Designing an antibody Fv against ribosomal protein L7Ae

Target, ribosomal protein L7Ae from Acidaminococcaceae: MSEKDVAGALGLAQKAGKISSGDLGVKDALSGGKAKLLVIAADASPNTVKELKFLAEKASVPVISCMKRTELGLCIGKAPRAAVAVMDNGFAGLIMKKWNM

Starting Fv, with heavy (HC) and light (LC) chains each numbered sequentially: VH: EVQLQESGPSLVKPSQTLSLTCSVTGDSITDFKYSWIRKFPGNKLEYMGYIDDDGSTKYHPSLKSRISITRDTSKNQYYLQLNSVTTEDTATYYCARAPGLYWGQGTSVTVSS VL: DIVLTQSPATLSVTPGDSVSLSCRASQSVDFYLHWYQQKSHESPRLLIKYTTMSVSGIPSRFSGSGSGTDFTLSINSVETEDFGMYFCQQTLGSISTFGGGTKLEIK

Here is the predicted structure of the unmutated complex.
């Protein structure tokens, strides 16, 4: 389980300005074609998961379920987050590689 | 459950237009990108083109002069037209939802005199 | 066009062998590389999406690796139902392309 490795990569992506978070930010990144990976917290509500997965599939954006909302927010220096969008192919690829290890 | 089903003629004469229909159930064709893909004898796959959720299309450059992909949203169907066919257009034609999780069963089309 | 070159063209193995199938892209496709299996008289079946991601209902013996231009599909302990054609597909380019395929056949 590489949740710490994913959290580290998300932190780096946030520092590089390649993270969008918050309900509106994530939805805008998906609809606007900027999102390259969606990370959904494991404890996000079922309605949130359903809505975001539909939007991600519509946008052809891969989805992983990783961390609790509090941990997801913390790794990018924010309050709890149900989801974050990674807006860079390089960081998206790195995160997916660490998640599948 | 999403299902795609191709229909159309199995035999078309050279120089005529090949017309195929993809019927989609379990999904709205306005929600996703839908594609036509064909497999030639010899097991080569060619991505022919797609129609996007907003109705815009994109075609393989080698087919651009003779291909048209359209849809009828009230019937939840999308269509392939391929003009001026030759025997080299003989293939099994698939409709598919991108990314390629859902495929129809395919329809075999022979172009012959 | 982004050209995908699959090797080998044919791979003959005995059930139980572990194998690796190669897909090489003419330019980087980042992680937008997918793998399909196609058996005779069937539609292609998605095995691996986005280089490494599993697909529901696909046996765990299938795995993907690689990045950029070099990609591998691995089959750990090939079973008799695994024989058939395998294709890679890239979806980074404005028009998607497929590799020429690898035939996995019984030795």
């Amino acid at each position: 389980m590489s949740e710490k490795d994913v959290a580290g990569a998300l932190g780096l992506a946030q520092k590089a300005g390649k993270i969008s978070s918050g309900d509106l930010g994530v939805k805008d990144a998906l609809s606007g074609g900027k999102a390259k990976l969606l990370v959904i917290a494991a404890d996000a509500s079922p309605n949130t998961v359903k809505e975001l997965k539909f939007l991600a599939e519509k946008a052809s954006v891969p989805v992983i379920s990783c961390m609790k909302r509090t941990e997801l927010g913390l790794c990018i220096g924010k309050a709890p987050r149900a989801a974050v969008a990674v807006m860079d192919n390089g960081f998206a690829g790195l995160i997916m590689k660490k998640w599948n290890m | 459950e999403v299902q795609l089903q191709e229909s159309g003629p199995s035999l078309v004469k050279p120089s005529q237009t090949l017309s195929l229909t993809c019927s989609v159930t379990g999904d709205s064709i306005t929600d996703f990108k839908y594609s036509w893909i064909r497999k030639f004898p010899g097991n080569k796959l060619e991505y022919m083109g797609y129609i996007d959720d907003d109705g815009s299309t994109k075609y393989h450059p080698s087919l651009k002069s003779r291909i048209s992909i359209t849809r009828d949203t009230s019937k939840n169907q999308y269509y392939l037209q391929l003009n001026s066919v030759t025997t080299e257009d003989t293939a099994t034609y698939y409709c598919a939802r991108a990314p390629g999780l859902y495929w129809g069963q395919g329809t075999s089309v022979t172009v012959s005199s | 066009d982004i050209v995908l070159t699959q090797s080998p063209a044919t791979l003959s193995v005995t059930p139980g062998d572990s194998v690796s199938l190669s897909c090489r892209a003419s330019q980087s496709v980042d992680f937008y590389l997918h793998w399909y299996q196609q058996k005779s008289h069937e539609s292609p079946r998605l095995l691996i999406k986005y280089t490494t991601m599993s697909v529901s209902g696909i046996p765990s013996r299938f795995s993907g690796s690689g990045s950029g231009t070099d990609f591998t599909l691995s089959i750990n302990s090939v079973e008799t139902e695994d024989f058939g054609m395998y294709f890679c597909q890239q979806t980074l380019g404005s028009i998607s392309t497929f590799g020429g395929g690898t035939k996995l056949e019984i030795k």

All structures and effects on binding here are computed predictions, plausible perhaps, but not measured.

1. Q: What happens with LC F31K, which puts lysine in place of a phenylalanine in CDR-L1? A: It is predicted to destabilize the complex severely. The original ring lies against the target's loop residue P62 and its helical residues N89, A92, G93 and M96. With lysine, the antibody cannot be placed reliably, probably because a charged side chain is a poor cover for this largely nonpolar patch. The starting design remains the incumbent, the best so far.

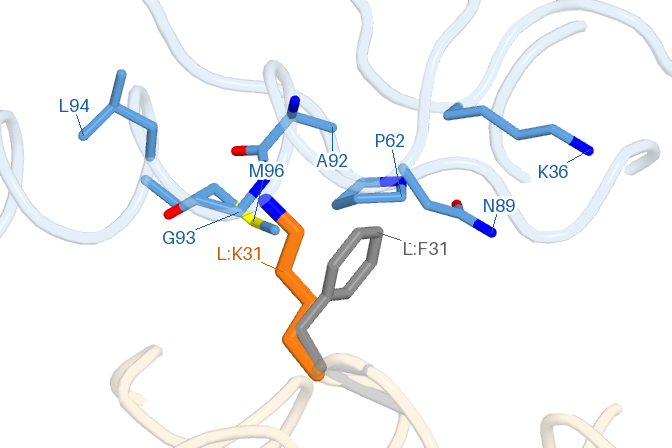
LC F31K is overlaid on the starting pose near target P62, A92, G93 and M96, with the old side chain gray, the new one orange and target residues blue. In every panel, a dashed line is a polar contact in that particular model; only those that persist from model to model count as bonds in the text.

2. Q: How does LC D30F/Y32L, on either side of that ring, fare? A: The pair is expected to help, and it becomes the incumbent. The aspartate only grazes target N89, whereas phenylalanine rests on both N89 and G90. Leucine gives up the tyrosine's hydrogen bond to N89 and most of its packing there. Elsewhere, LC M53 moves from target P62 to M96, and HC F32 loses target F54. The new ring may more than repay the lost bond, but neither replacement is tested alone.

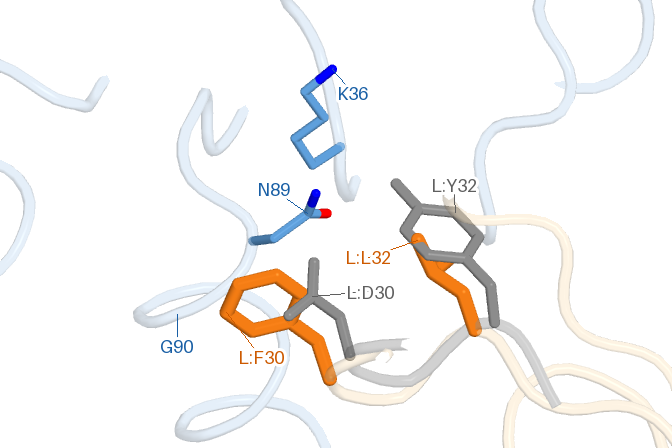
LC D30F/Y32L is shown with target K36, N89 and G90.

3. Q: What about HC F32N, in CDR-H1? A: This replacement is expected to hurt badly. The phenylalanine lies against E57 and K58 on a target helix, and with asparagine no dependable binding arrangement emerges. Although both target residues are charged, their side chains have hydrocarbon stems, which a broad ring presumably covers better than a small amide does.

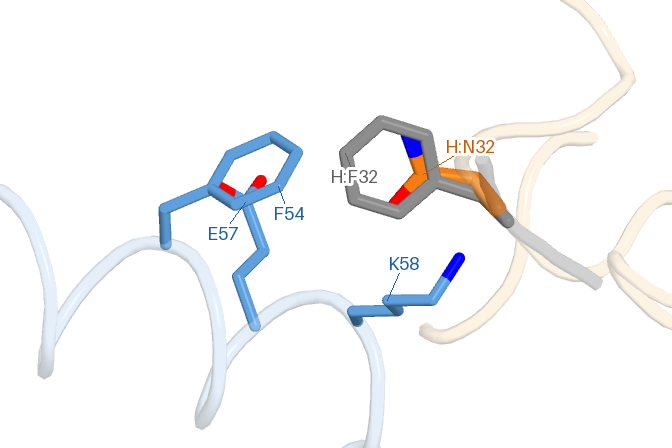
HC F32N is overlaid on the incumbent's pose beside target F54, E57 and K58.

4. Q: What follows from LC F30H/F31M, which changes two neighboring rings in CDR-L1? A: Strong destabilization is predicted. Histidine keeps target N89 but loses G90, while methionine keeps G93 and M96 but loses P62 and A92. The antibody also shifts, and the backbone hydrogen bond between HC D31 and target K58 disappears. Thinner coverage of the patch is a likely cause, though the two replacements cannot be judged separately.

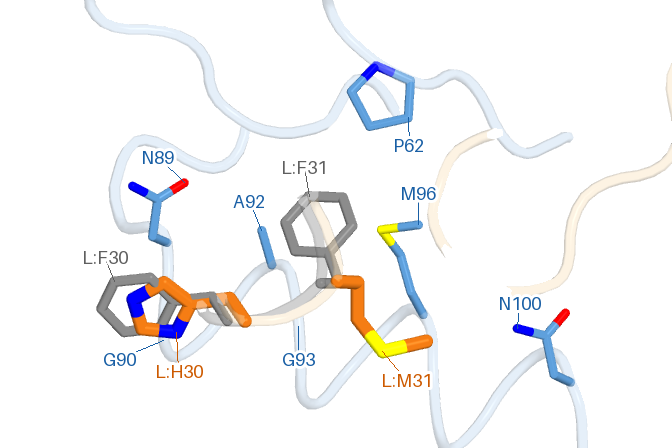
LC F30H/F31M appears with target P62, N89, G90, A92, G93 and M96.

5. Q: And LC F31W, a larger aromatic ring? A: Tryptophan is predicted to destabilize the complex greatly. It keeps the phenylalanine's contacts with target P62, A92, G93 and M96 and adds K36 and N89, but HC D31 loses its backbone hydrogen bond to target K58. Perhaps the extra bulk disturbs how the rest of the antibody sits. Touching more residues need not mean fitting better.

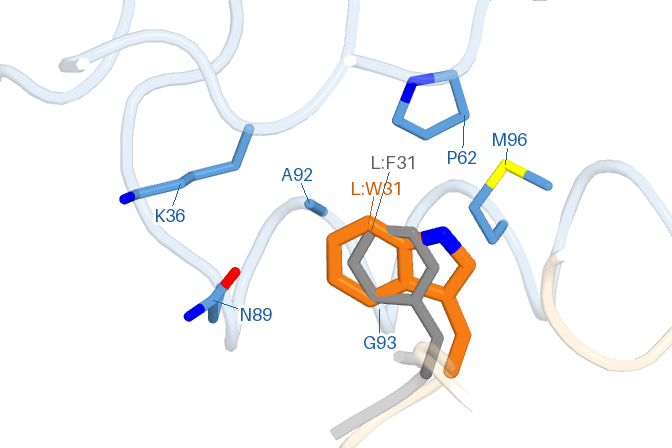
LC F31W is drawn among target K36, P62, N89, A92, G93 and M96.

6. Q: What does HC T30I do in CDR-H1? A: Predicted stability is essentially unchanged, so the incumbent stays. Threonine and isoleucine both merely brush target K58. The position seems too peripheral for the switch from a hydroxyl-bearing side chain to a nonpolar one to matter.

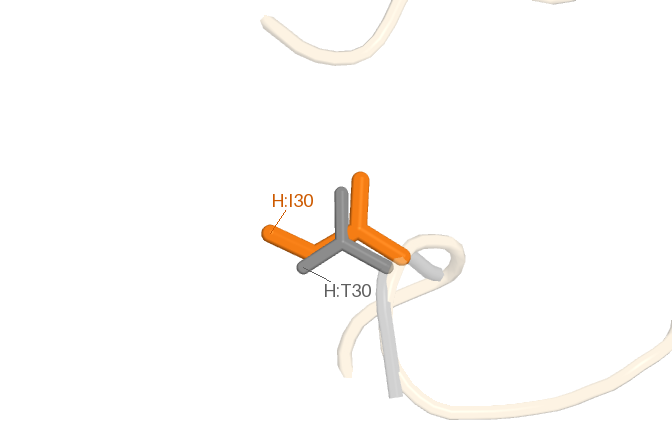
HC T30I is shown with no target residue near enough to draw.

7. Q: What is the effect of LC T52S, which removes a methyl group in CDR-L2? A: It is expected neither to help nor to hurt, and it is not kept. Threonine packs against N100 on a target helix and hydrogen-bonds to it, whereas serine hardly reaches it. That hydrogen bond apparently adds little, perhaps because water can satisfy the same groups.

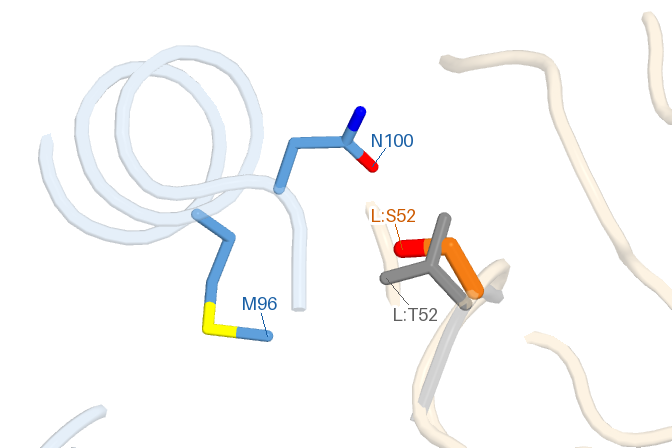
LC T52S appears beside target M96 and N100.

8. Q: How does the complex respond to HC F32L/LC L32F, which removes a ring from one chain and adds one to the other? A: The combination is predicted to destabilize it. The new HC leucine retains target K58 but loses E57, and the backbone hydrogen bond between HC D31 and K58 goes too. The new LC phenylalanine only skims target K36 and N89, much as its predecessor skims N89. Together with round 3, this points toward the HC replacement as the cost, without isolating it.

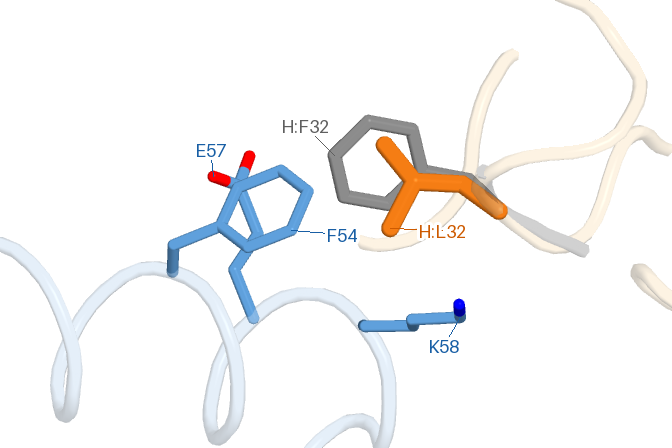
HC F32L is shown with target F54, E57 and K58.

9. Q: What comes of HC P99G, a change from rigid to flexible in CDR-H3? A: The complex is predicted to be about as stable as before, and proline stays. It makes only glancing contact with target E57 and S60, and glycine makes no lasting contact at all, so there appears to be little to lose.

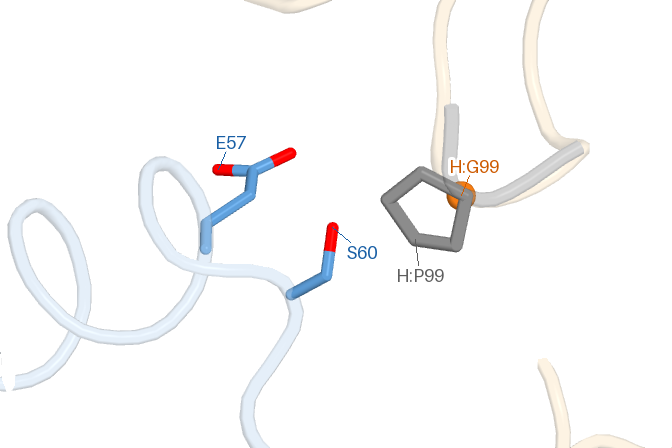
HC P99G is drawn near target E57 and S60.

10. Q: What about HC D31R/LC G93S, a charge reversal in CDR-H1 with a small addition in CDR-L3? A: No appreciable change in binding is expected, and neither is carried forward. Arginine trades the backbone hydrogen bond with target K58 for packing against F54, while HC D53 gains packing against K58. These changes may roughly cancel. LC position 93 has no consistent target contact as either glycine or serine.

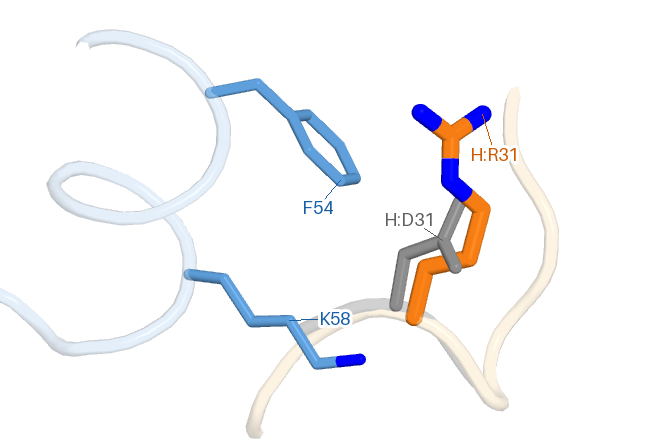
HC D31R appears with target F54 and K58.

11. Q: How does LC Y50V/L92N, spanning CDR-L2 and CDR-L3, turn out? A: It is expected to hurt greatly. The tyrosine hydrogen-bonds to the backbone of target S60 and leans on P62 in the same loop, whereas the leucine scarcely meets target N89. The variant has no trustworthy placement. Valine lacks both the tyrosine's reach and its hydroxyl, making it the likelier cause, although this round cannot separate the two.

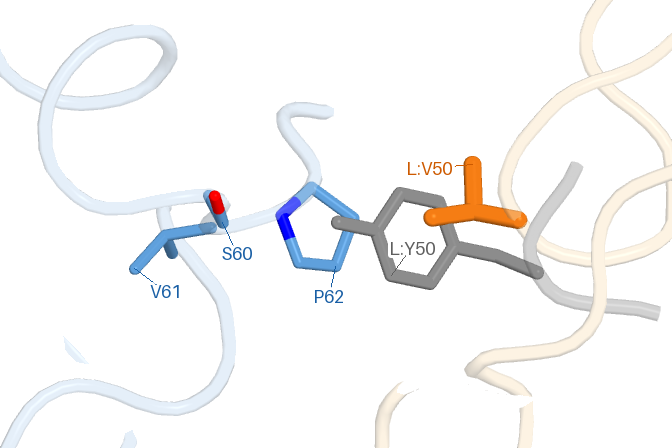
LC Y50V is shown beside target S60, V61 and P62.

12. Q: What happens when LC F30Y/F31N makes CDR-L1 more polar? A: The prediction is a sharply destabilized complex. In the incumbent, LC F30 covers target N89 and G90, and LC F31 covers P62, A92, G93 and M96. The variant's position is too uncertain to assign contacts. Tyrosine preserves a ring and asparagine does not, so suspicion falls mainly, though not conclusively, on LC F31N.

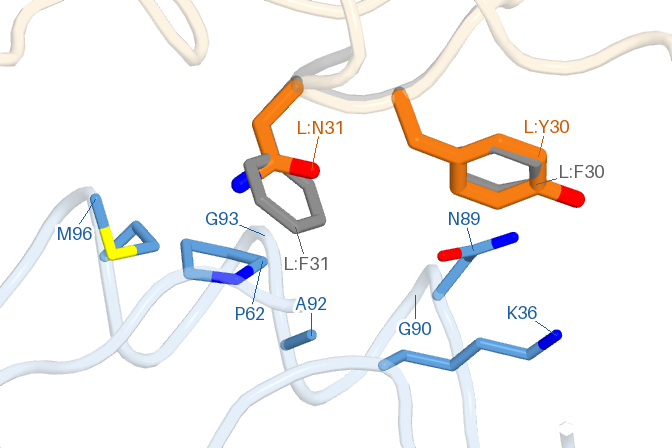
LC F30Y/F31N is overlaid on the incumbent's pose near target P62, N89, G90, A92, G93 and M96.

13. Q: What does LC F31R, with its flat guanidinium group, do? A: Arginine is expected to hurt severely. The phenylalanine's packing against target P62, A92, G93 and M96 gives way to no convincing arrangement. As with lysine in round 1, a long, charged side chain seems ill suited to a patch that offers little compensation for burying it.

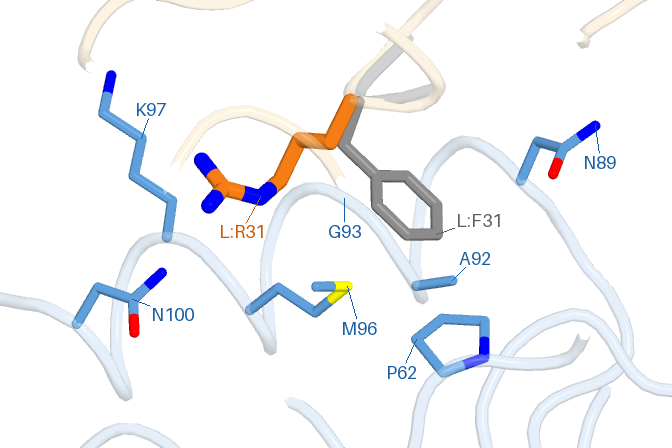
LC F31R is drawn with target P62, A92, G93, M96 and K97.

14. Q: And LC F31N/L32D, which places an amide and an acid side by side? A: These are predicted to destabilize the complex heavily. They remove the ring covering target P62, A92, G93 and M96, along with a leucine that just grazes N89, and the antibody can no longer be positioned with confidence. Loss of the ring is the probable cause, as in round 12, but the added charge may contribute.

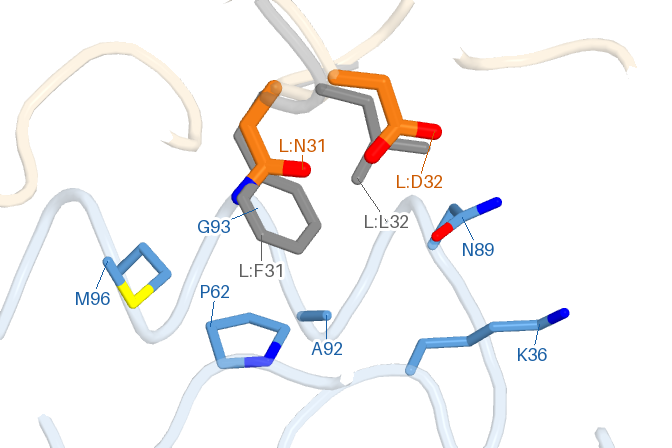
LC F31N/L32D is overlaid on the incumbent's pose near target K36, P62, N89 and M96.

15. Q: What results from HC D31W/LC F31R, one replacement in each chain's first CDR? A: The pair is expected to hurt a great deal. The incumbent uses HC D31 for a backbone hydrogen bond to target K58 and LC F31 to cover the patch around target G93. No reliable complex emerges for the variant. Since LC F31R does comparable damage alone, this round says little about the tryptophan, except that it offers no rescue.

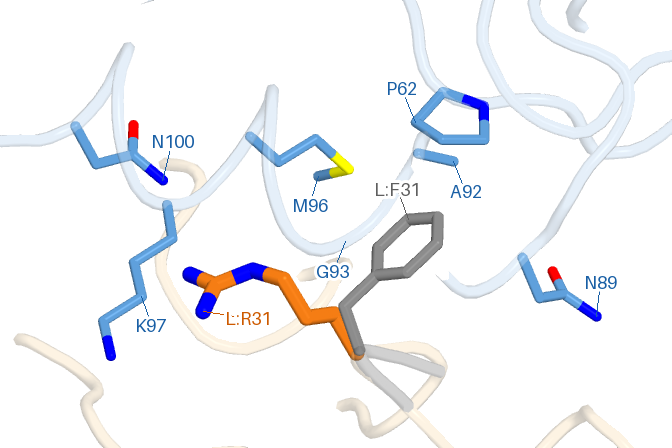
LC F31R appears among target P62, N89, A92, G93 and M96.

16. Q: What is the effect of LC T52V, which exchanges a hydroxyl for a methyl group in CDR-L2? A: Valine is predicted to stabilize the complex, and this design becomes the incumbent. It keeps the threonine's packing against target N100 and drops the hydrogen bond. Round 7 already suggests that the bond is dispensable. Valine plausibly gains by keeping the branched shape without a hydroxyl that must shed water on binding.

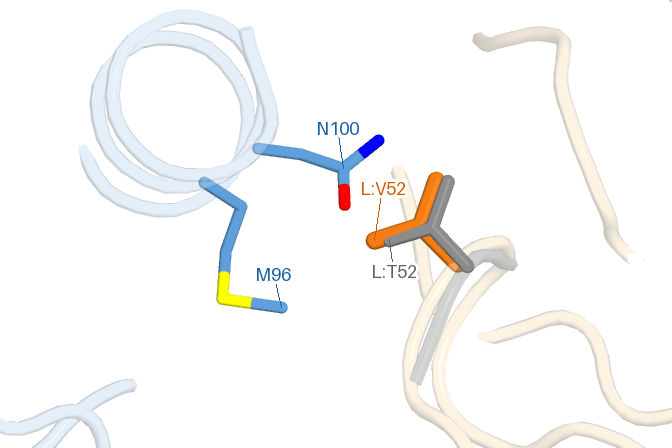
LC T52V is shown with target M96 and N100.

17. Q: How does LC F30D/V52P fare, restoring the starting aspartate and putting proline in CDR-L2? A: A large destabilization is predicted. Aspartate keeps target N89 but loses the ring's contact with G90, while proline keeps N100 and adds M96. These modest contact changes do not explain so large an effect. Proline may strain the loop, or the charge may be costly, but neither is isolated.

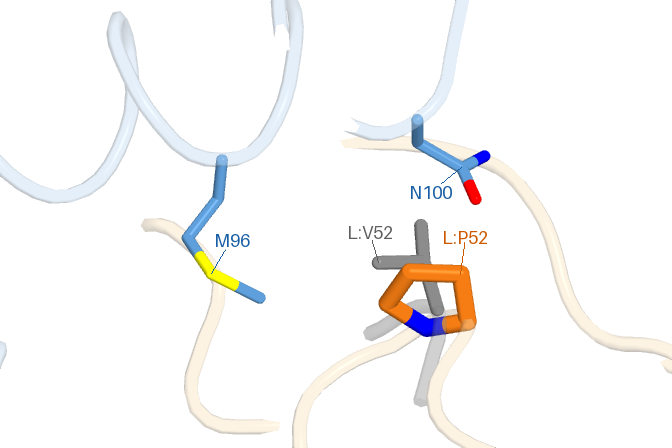
LC V52P is drawn beside target M96 and N100.

18. Q: What about HC F32Y/LC F30I, which adds a hydroxyl to one ring and exchanges another for a branched side chain? A: Together they are expected to hurt badly. In this incumbent, HC F32 contacts target F54 as well as E57 and K58, and tyrosine loses F54. Isoleucine holds target N89 but not G90. Target K58 also loses both its backbone hydrogen bond with HC D31 and its salt bridge with HC D53. The damage probably reflects these combined losses, and either replacement could be responsible.

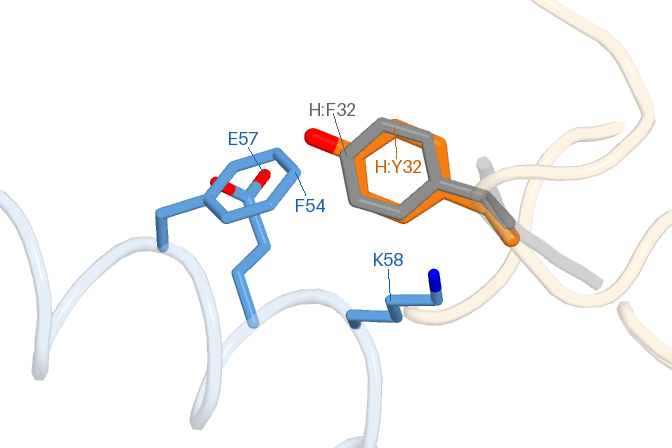
HC F32Y appears with target F54, E57 and K58.

The best design overall carries LC D30F/Y32L/T52V with an unchanged HC. Together these replacements are predicted to stabilize the complex greatly relative to the start, and the interface is modelled with confidence.

Final design: VH: EVQLQESGPSLVKPSQTLSLTCSVTGDSITDFKYSWIRKFPGNKLEYMGYIDDDGSTKYHPSLKSRISITRDTSKNQYYLQLNSVTTEDTATYYCARAPGLYWGQGTSVTVSS VL: DIVLTQSPATLSVTPGDSVSLSCRASQSVFFLLHWYQQKSHESPRLLIKYTVMSVSGIPSRFSGSGSGTDFTLSINSVETEDFGMYFCQQTLGSISTFGGGTKLEIK

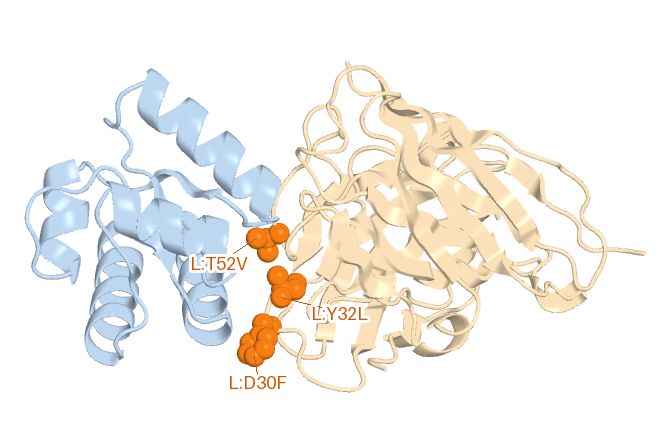
The whole final complex is shown with the target pale blue, the binder pale orange and the side chains of LC D30F/Y32L/T52V as orange spheres.

What, then, does this target want from a binder? The predictions most clearly favor phenylalanine at LC 31, lying across target P62, A92, G93 and M96. Beside it, they favor the pairing of LC F30, against target N89 and G90, with LC L32. At LC 52 they prefer a small, branched, nonpolar valine against target N100. The favored design also keeps LC Y50, whose hydroxyl and ring engage the target loop at S60 and P62, and LC M53 against target M96.

At the target's other helix, the predictions favor HC F32 across F54, E57 and K58. Around it lie salt bridges from HC D53 to target K58 and from HC R97 to target E57, both at positions left untested. HC 30, HC 31, HC 99 and LC 93 each tolerate a replacement without predicted gain.

The predictions argue against charge or extra bulk at LC 31 and a small polar residue at HC 32. Less directly, because the evidence comes from paired replacements, they discourage other changes to those two rings, replacing LC F30 or LC Y50, and proline at LC 52. Overall, they favor closely fitting nonpolar side chains on the LC that leave the HC's contacts around target K58 intact.